Scientist: The target is galactoside O-acetyltransferase, with this sequence: MNILKRLLKMKGNTPTVVYTSGGFNGKLIGKPDQIGDFSVINYGGDVIIGKNVKIGYGVIIISASTITGTDSSKYIKNPVKIGDNVEIGSNATVLPGVTIGDNATVGAGAVVTEDVPPNSVVVGVPAKVVKWKNKSES

The starting binder is this minibinder: SEKEYIARQAEIIEELIRFHMPDSSEEFIEKVKEGVRSGAKKITATTDKGDTVEVTDSNGDYTIVFDKR

Predicted complex (target, then binder):
Amino acid sequence: MNILKRLLKMKGNTPTVVYTSGGFNGKLIGKPDQIGDFSVINYGGDVIIGKNVKIGYGVIIISASTITGTDSSKYIKNPVKIGDNVEIGSNATVLPGVTIGDNATVGAGAVVTEDVPPNSVVVGVPAKVVKWKNKSES
Amino acid sequence: SEKEYIARQAEIIEELIRFHMPDSSEEFIEKVKEGVRSGAKKITATTDKGDTVEVTDSNGDYTIVFDKR
Repeated sequence: MNILKRLLKMKGNTPTVVYTSGGFNGKLIGKPDQIGDFSVINYGGDVIIGKNVKIGYGVIIISASTITGTDSSKYIKNPVKIGDNVEIGSNATVLPGVTIGDNATVGAGAVVTEDVPPNSVVVGVPAKVVKWKNKSES
Repeated sequence: SEKEYIARQAEIIEELIRFHMPDSSEEFIEKVKEGVRSGAKKITATTDKGDTVEVTDSNGDYTIVFDKR
């Protein structure tokens, strides 16, 4: 049954957060302070989450995927590491192997294909640094 | 090993339950973990507050879904 279709017809919510191993023996270390509905964390290739991390709605974090698609015995395991005080905007996608540095902000709808430097704001597809958070008061 | 893999999934699921369903009893958590260790293909568990976790095992590919109320 298509649960999303049914709930939309009834003005109901589809309040789900999904975690998947992808069939691999990855680790999920740490947890976000907030994670919005419709978000998915594939932890099969390891996902490490620092303190004070806020994740928006519909965010997709991928740490393991199959390149072959037809041969499930082959898998790419690339850890995703999320630093402390990171904010990930709604509908962002974080690809395998990405490290997001401390205090970074990922803009809504961004597709993060490369590491995000600490204290930066990245936006777009592919995500690029557009701003730096130098000299914070704390 | 397959046994170690399943055990790791049970521990990850426990930590996720504690995060998403912080009022869960130890008995609730242990029942879900027992289902995972026993090889159940699908486990649906609901807390007294109506929060639901669903665990699906598709040939070793685990999917854990939280329905927050």

Colleague: All structures and binding effects here are model predictions, so experiments might show something different.

Scientist: The first design is Y62F, in the binder's third strand. The tyrosine hydrogen-bonds through its backbone to target T20 and S21. What happens?

Colleague: The predicted result is essentially unchanged, so the baseline stays. Phenylalanine keeps those bonds, suggesting the hydroxyl is dispensable, though binder K68 loses its backbone bond to target P15.

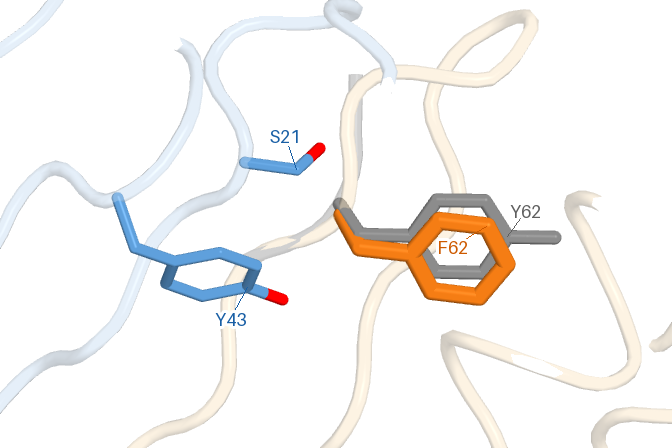
Y62F beside target S21 and Y43, with the old side chain gray, the new one orange and target residues blue. Here and below, any dashes link polar atoms that lie close in one sampled model; some don't hold up in repeat predictions, and the text doesn't count them.

Scientist: What about G60D, at a loop glycine that only grazes target S21 and G23?

Colleague: It is expected to hurt, and no reliable bound structure emerges. The loop may need glycine's flexibility.

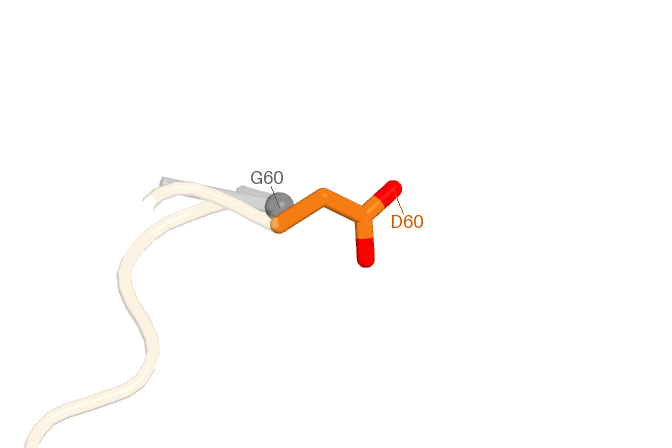
G60D, with no target residue near enough to draw.

Scientist: Take R8Q with F66Y. In the first helix, R8 hydrogen-bonds to target N25 and rests against K27. In the third strand, F66 pairs with the backbone of target V17 and lies against Y19.

Colleague: The pair is inferior by the score, and its placement is uncertain. Glutamine shortens the reach and removes a charge, while tyrosine adds a hydroxyl to a packed ring. Either could be responsible.

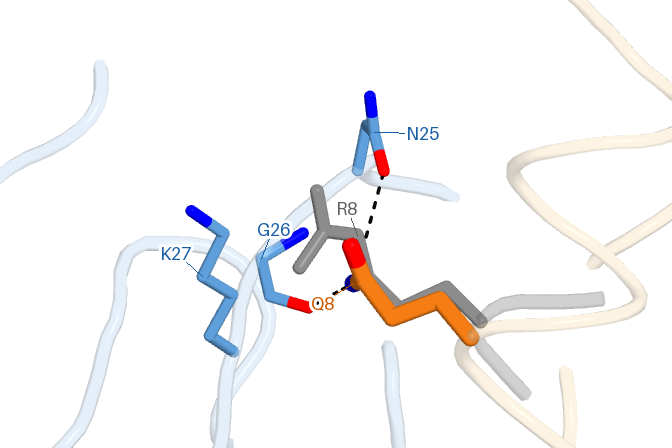
R8Q with target N25, G26 and K27.

Scientist: And F66K alone, replacing that ring against target Y19?

Colleague: A large predicted loss, with no dependable binding geometry. A flexible, charged lysine is probably a poor substitute for an aromatic face.

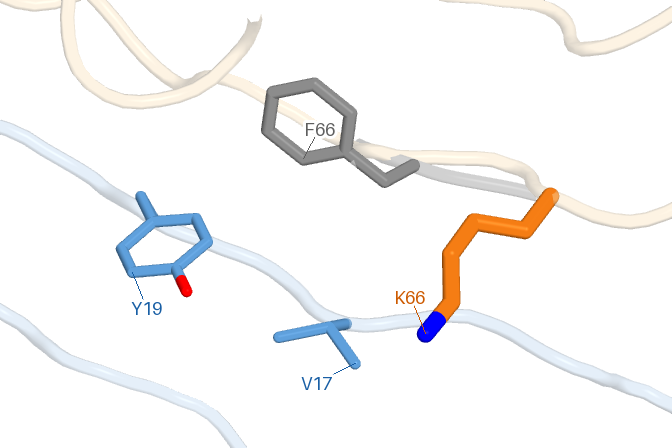
F66K laid onto the earlier design's pose, with target V17 and Y19.

Scientist: L16 in the first helix nestles against target Y19 and L28. How does L16V fare?

Colleague: It is expected to hurt, and the complex becomes uncertain. Valine's branched shape may fit this spot poorly, but there are no trustworthy contacts to confirm that.

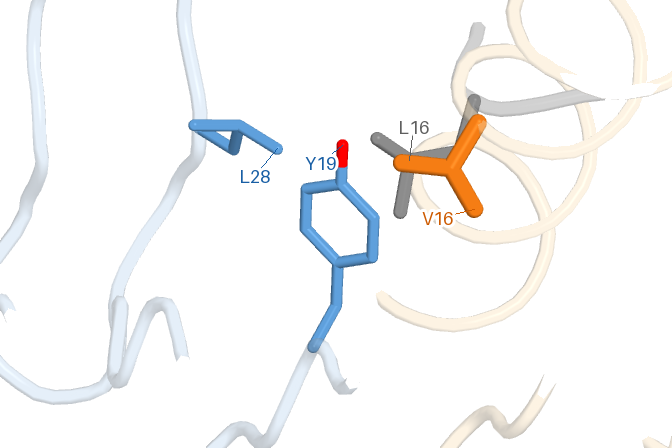
L16V with target Y19 and L28.

Scientist: Next is I64V. This strand isoleucine pairs with the backbone of target Y19 and touches the side chains of Y19 and Y43.

Colleague: That design is inferior by the score and has no clear docking position. Removing one carbon plausibly loosens the hydrophobic packing beside the paired strands.

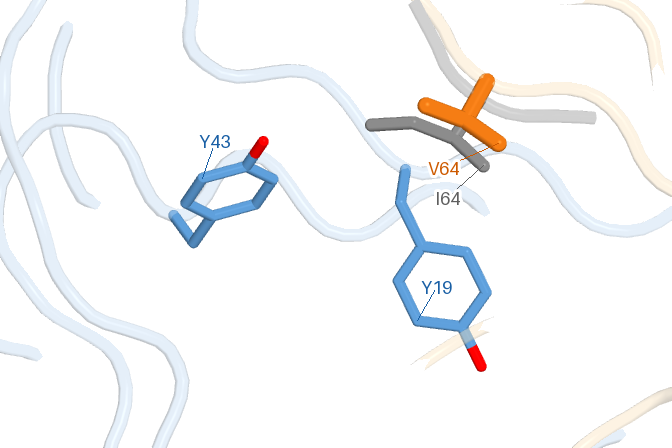
I64V with target Y19 and Y43.

Scientist: What of H20E? The helix histidine sits against target V17 and Y19, and hydrogen-bonds to Y19.

Colleague: The prediction is a loss, without a reliable pose. Glutamate can accept a hydrogen bond, but it lacks the ring and puts a negative charge by a largely nonpolar patch, which may be costly.

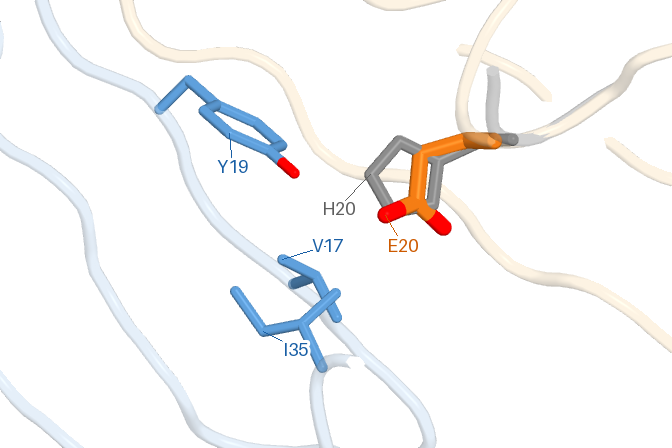
H20E laid onto the earlier design's pose, with target V17, Y19 and I35.

Scientist: Then D67F, near the end of the third strand, where aspartate just brushes target P15?

Colleague: A large predicted gain, and it becomes the baseline. Phenylalanine lies against target N13, T14 and P15. Binder F66 adds backbone bonds to target T16, and the backbone of binder K68 switches from target P15 to T14. The ring likely covers surface that aspartate leaves unused, helping to secure the strand pairing.

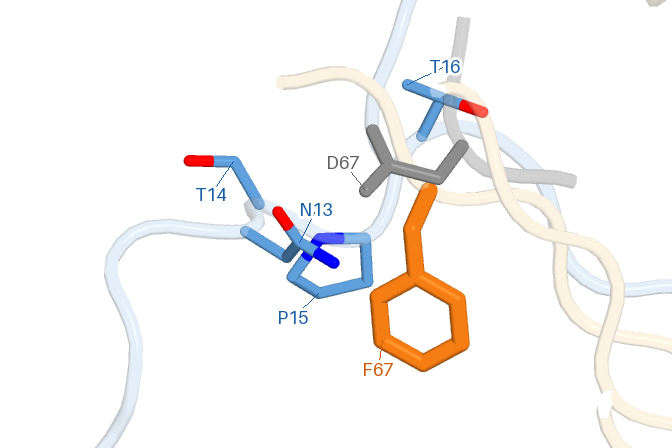
D67F with target N13, T14, P15 and T16.

Scientist: Suppose Y62F comes with T63I. Y62 has its backbone bonds to target T20 and S21, and T63 only skims target V18, Y19 and T20.

Colleague: Together they are superior by the score, and both carry forward. F62 keeps the bonds, I63 still makes only glancing contact, and binder D61 stops packing against target G23. The contacts don't explain the gain, although isoleucine suits a strand and is more hydrophobic than threonine.

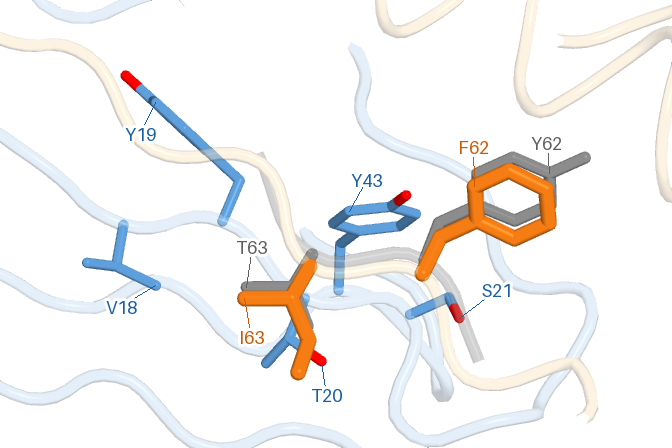
Y62F and T63I with target V18, Y19, T20, S21 and Y43.

Scientist: How about F66V? The phenylalanine now pairs with target T16 and V17, with its ring still against Y19.

Colleague: It is expected to hurt badly. Valine keeps the backbone pairing and touches target T16, but loses Y19 and one hydrogen bond to T16. Taken with the lysine result, this suggests the ring itself matters.

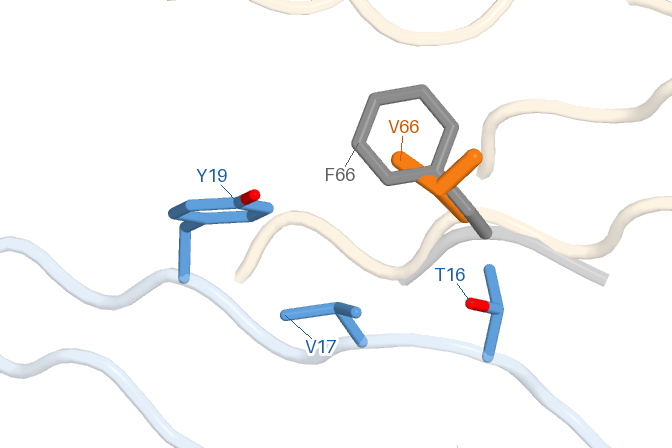
F66V with target T16, V17 and Y19.

Scientist: What does L16P do, replacing the helix leucine that meets target Y19 and L28?

Colleague: It gives a predicted gain and joins the baseline. Proline touches only target Y19, and binder I64 loses target Y43, but binder E15 now reaches target K31 and binder F19 reaches target D33. Proline usually disturbs helices, and here it may adjust this one toward the target's loop. Since valine hurts, smaller size alone is an unlikely explanation.

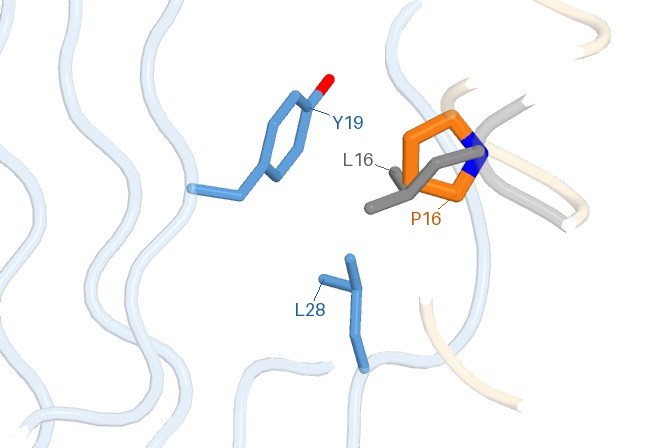
L16P with target Y19 and L28.

Scientist: Consider F19Y with D61E. Binder F19 lies against target K31, P32, D33 and I35. D61, in the third strand, touches target G22 and hydrogen-bonds to the backbone of G23.

Colleague: This design is inferior by the score. The tyrosine hydrogen-bonds to the backbone of target I35 and keeps only that residue of the four. Glutamate trades the bond to target G23 for one to T20. Binder R8 gains a bond to the backbone of target N25, while binder Y5 and E15 lose target G23 and K31, respectively. Lost packing may outweigh the new bonds, but neither replacement can be singled out.

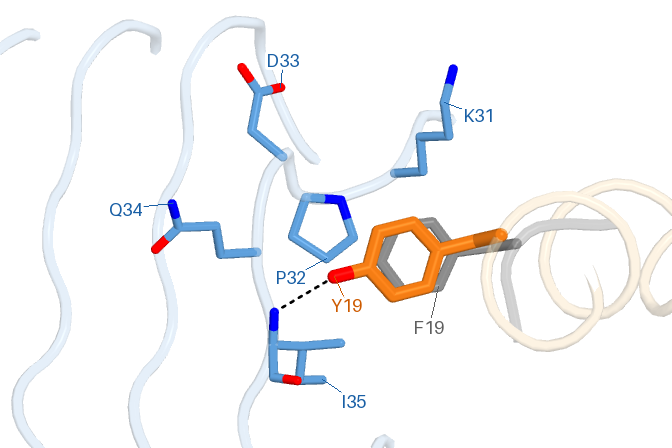
F19Y with target K31, P32, D33, Q34 and I35.

Scientist: And I12F with F62A? In the first helix, I12 contacts target L28 and Y43, while the backbone of F62 bonds to target T20 and S21.

Colleague: The predicted loss is large, and no convincing complex forms. Added bulk at binder position 12 could crowd the interface, and losing the ring at 62 could leave a gap. Their effects can't be separated here.

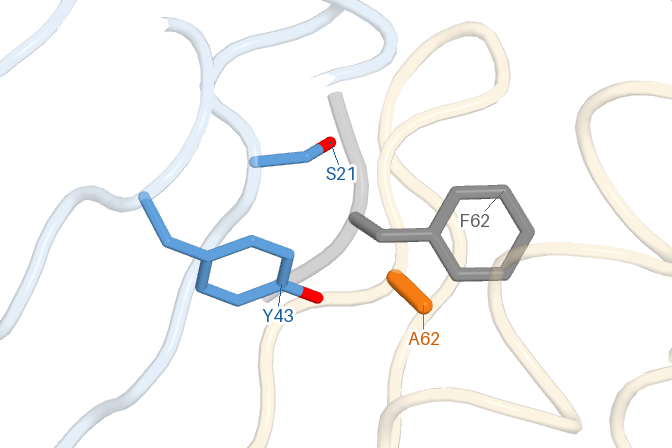
F62A with target S21 and Y43.

Scientist: What if F62S is made alone, at that same link to target T20 and S21?

Colleague: It is far inferior by the score. Serine retains the backbone bonds, yet binder Y5 loses target G23 and binder E15 loses target K31. Since tyrosine and phenylalanine are both tolerated, a ring here probably supports the binder's shape and the position of its helix.

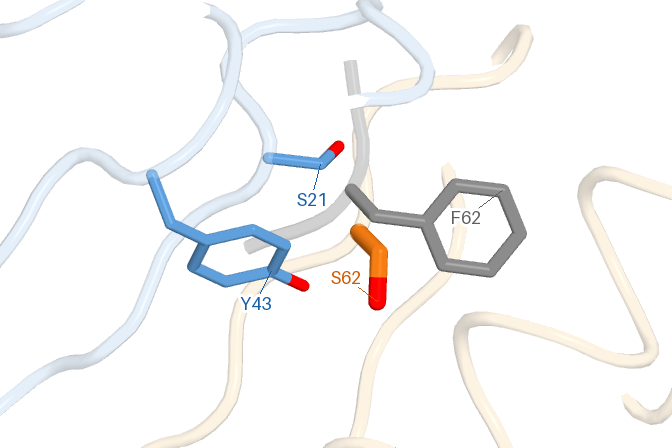
F62S with target S21 and Y43.

Scientist: How does D61N do, given the aspartate's contact with target G22 and bond to G23?

Colleague: It comes out about level by the score and isn't kept. Asparagine retains both and adds hydrogen bonds to target T20 and the backbone of G22. The charge seems unnecessary, and extra bonds bring no clear benefit, perhaps because they replace bonds to water.

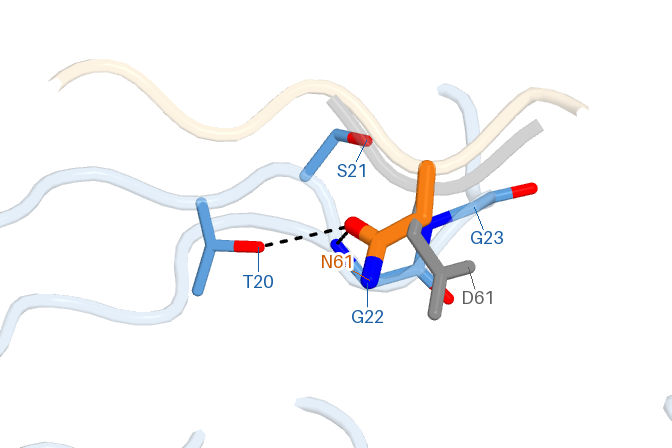
D61N with target T20, S21, G22 and G23.

Scientist: Now pair D61N, by that same target glycine loop, with R69N. The binder's terminal arginine has only a passing contact with target N13.

Colleague: There is no appreciable predicted change, so the baseline holds. N61 makes the same bonds as in the single replacement, and N69 merely grazes target G12 and N13. The terminal side chain appears to contribute little.

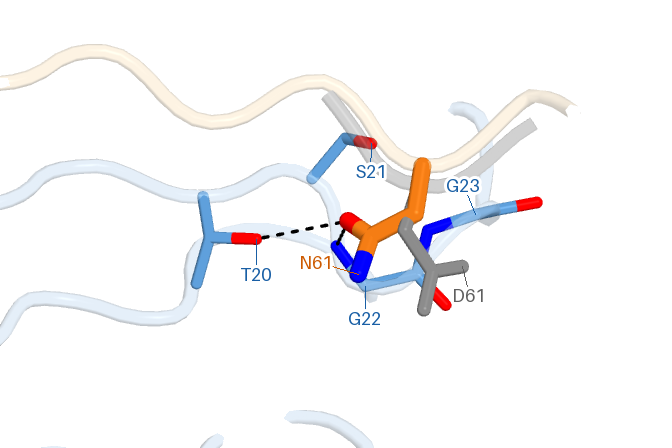
D61N in the paired design, with target T20, S21, G22 and G23.

Scientist: What about I63T, restoring threonine where isoleucine lightly touches target V18, Y19 and T20?

Colleague: It is expected to hurt. Threonine's contacts are just as light, but binder Y5 and D61 lose their hold on target G23. This isolates a benefit from I63 and, with Y62F neutral alone, points to it as the source of the earlier pair's gain. It may work by steadying the strand.

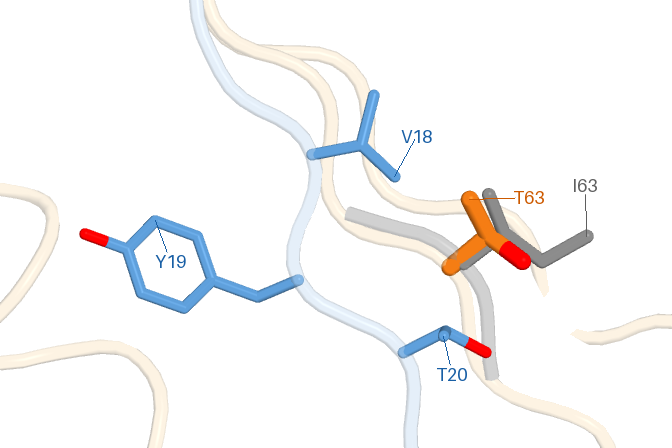
I63T with target V18, Y19 and T20.

Scientist: E27 is in the binder's second helix and has no persistent contact with the target. What comes of E27S?

Colleague: A large predicted loss, with the binder no longer reliably placed. Interface contacts can't account for it. Serine favors helices less than glutamate does, so the fold may suffer.

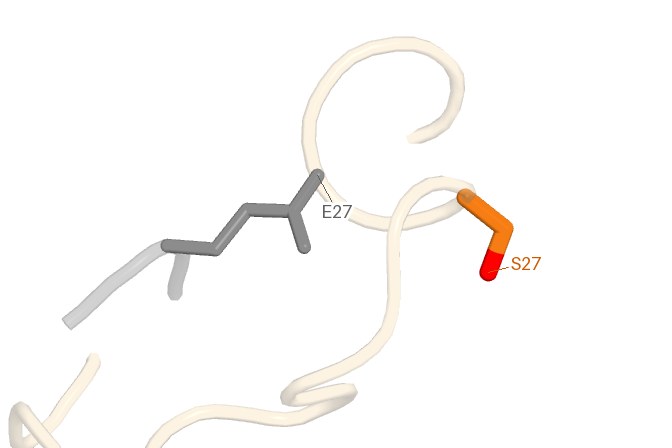
E27S laid onto the earlier design's pose, with no target residue near enough to draw.

Scientist: And K68I? This strand lysine pairs with the backbone of target T14, rests on T16 and forms a salt bridge with D37.

Colleague: It is expected to hurt severely. Isoleucine still touches target T16, and binder V65 picks up target P15, but the salt bridge and the T14 bond disappear. Lysine likely anchors this end of the strand with its reach and positive charge.

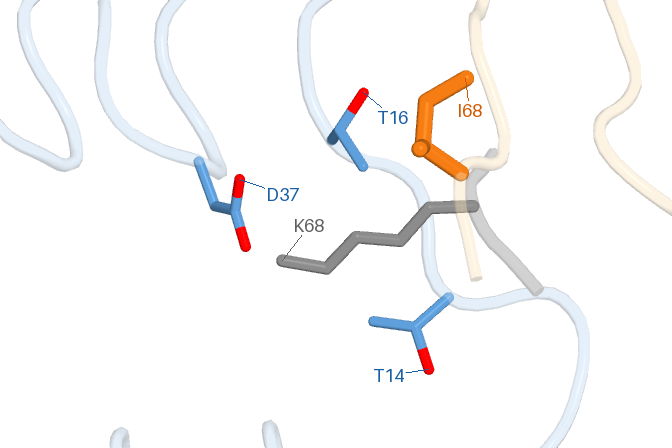
K68I with target T14, T16 and D37.

Scientist: Which design is best overall?

Colleague: The one carrying L16P, Y62F, T63I and D67F. It is far superior to the start by the score, and its predicted interface is confident: SEKEYIARQAEIIEEPIRFHMPDSSEEFIEKVKEGVRSGAKKITATTDKGDTVEVTDSNGDFIIVFFKR

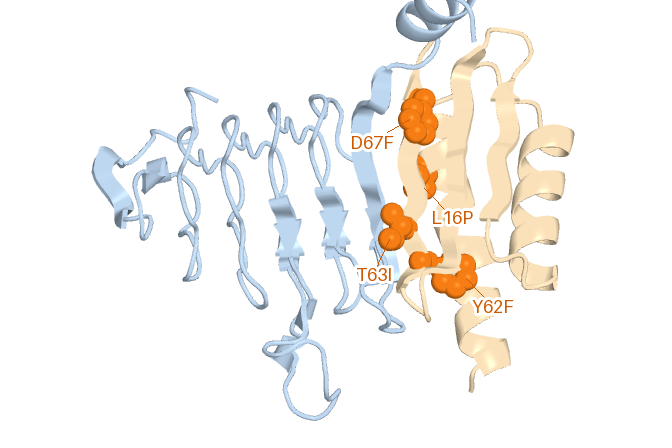
The final complex, with the target pale blue, the binder pale orange and side chains that differ from the start as orange spheres.

Scientist: So what does this target want from a binder?

Colleague: The predictions favor a strand that pairs along the target from T14 to S21. On the binder, that means an aromatic ring at 62, isoleucine at 63 and 64, phenylalanine at 66 against target Y19, another at 67 over target N13 to P15, and lysine at 68 for target D37. Position 61 accepts aspartate or asparagine.

Beside that strand, they favor a helix with H20 and P16 against target Y19, I12 against target L28 and Y43, and F19 along the target loop from K31 to I35. Binder Y5, R8, Q9 and E15 supply polar contacts to target S21, N25, Y43 and K31, respectively, though none is varied alone.

They argue against removing the rings at binder positions 62 and 66, putting valine at 16 or 64 or glutamate at 20, and stripping the charge from 68. Binder G60 and E27 also seem best retained, despite little or no contact with the target.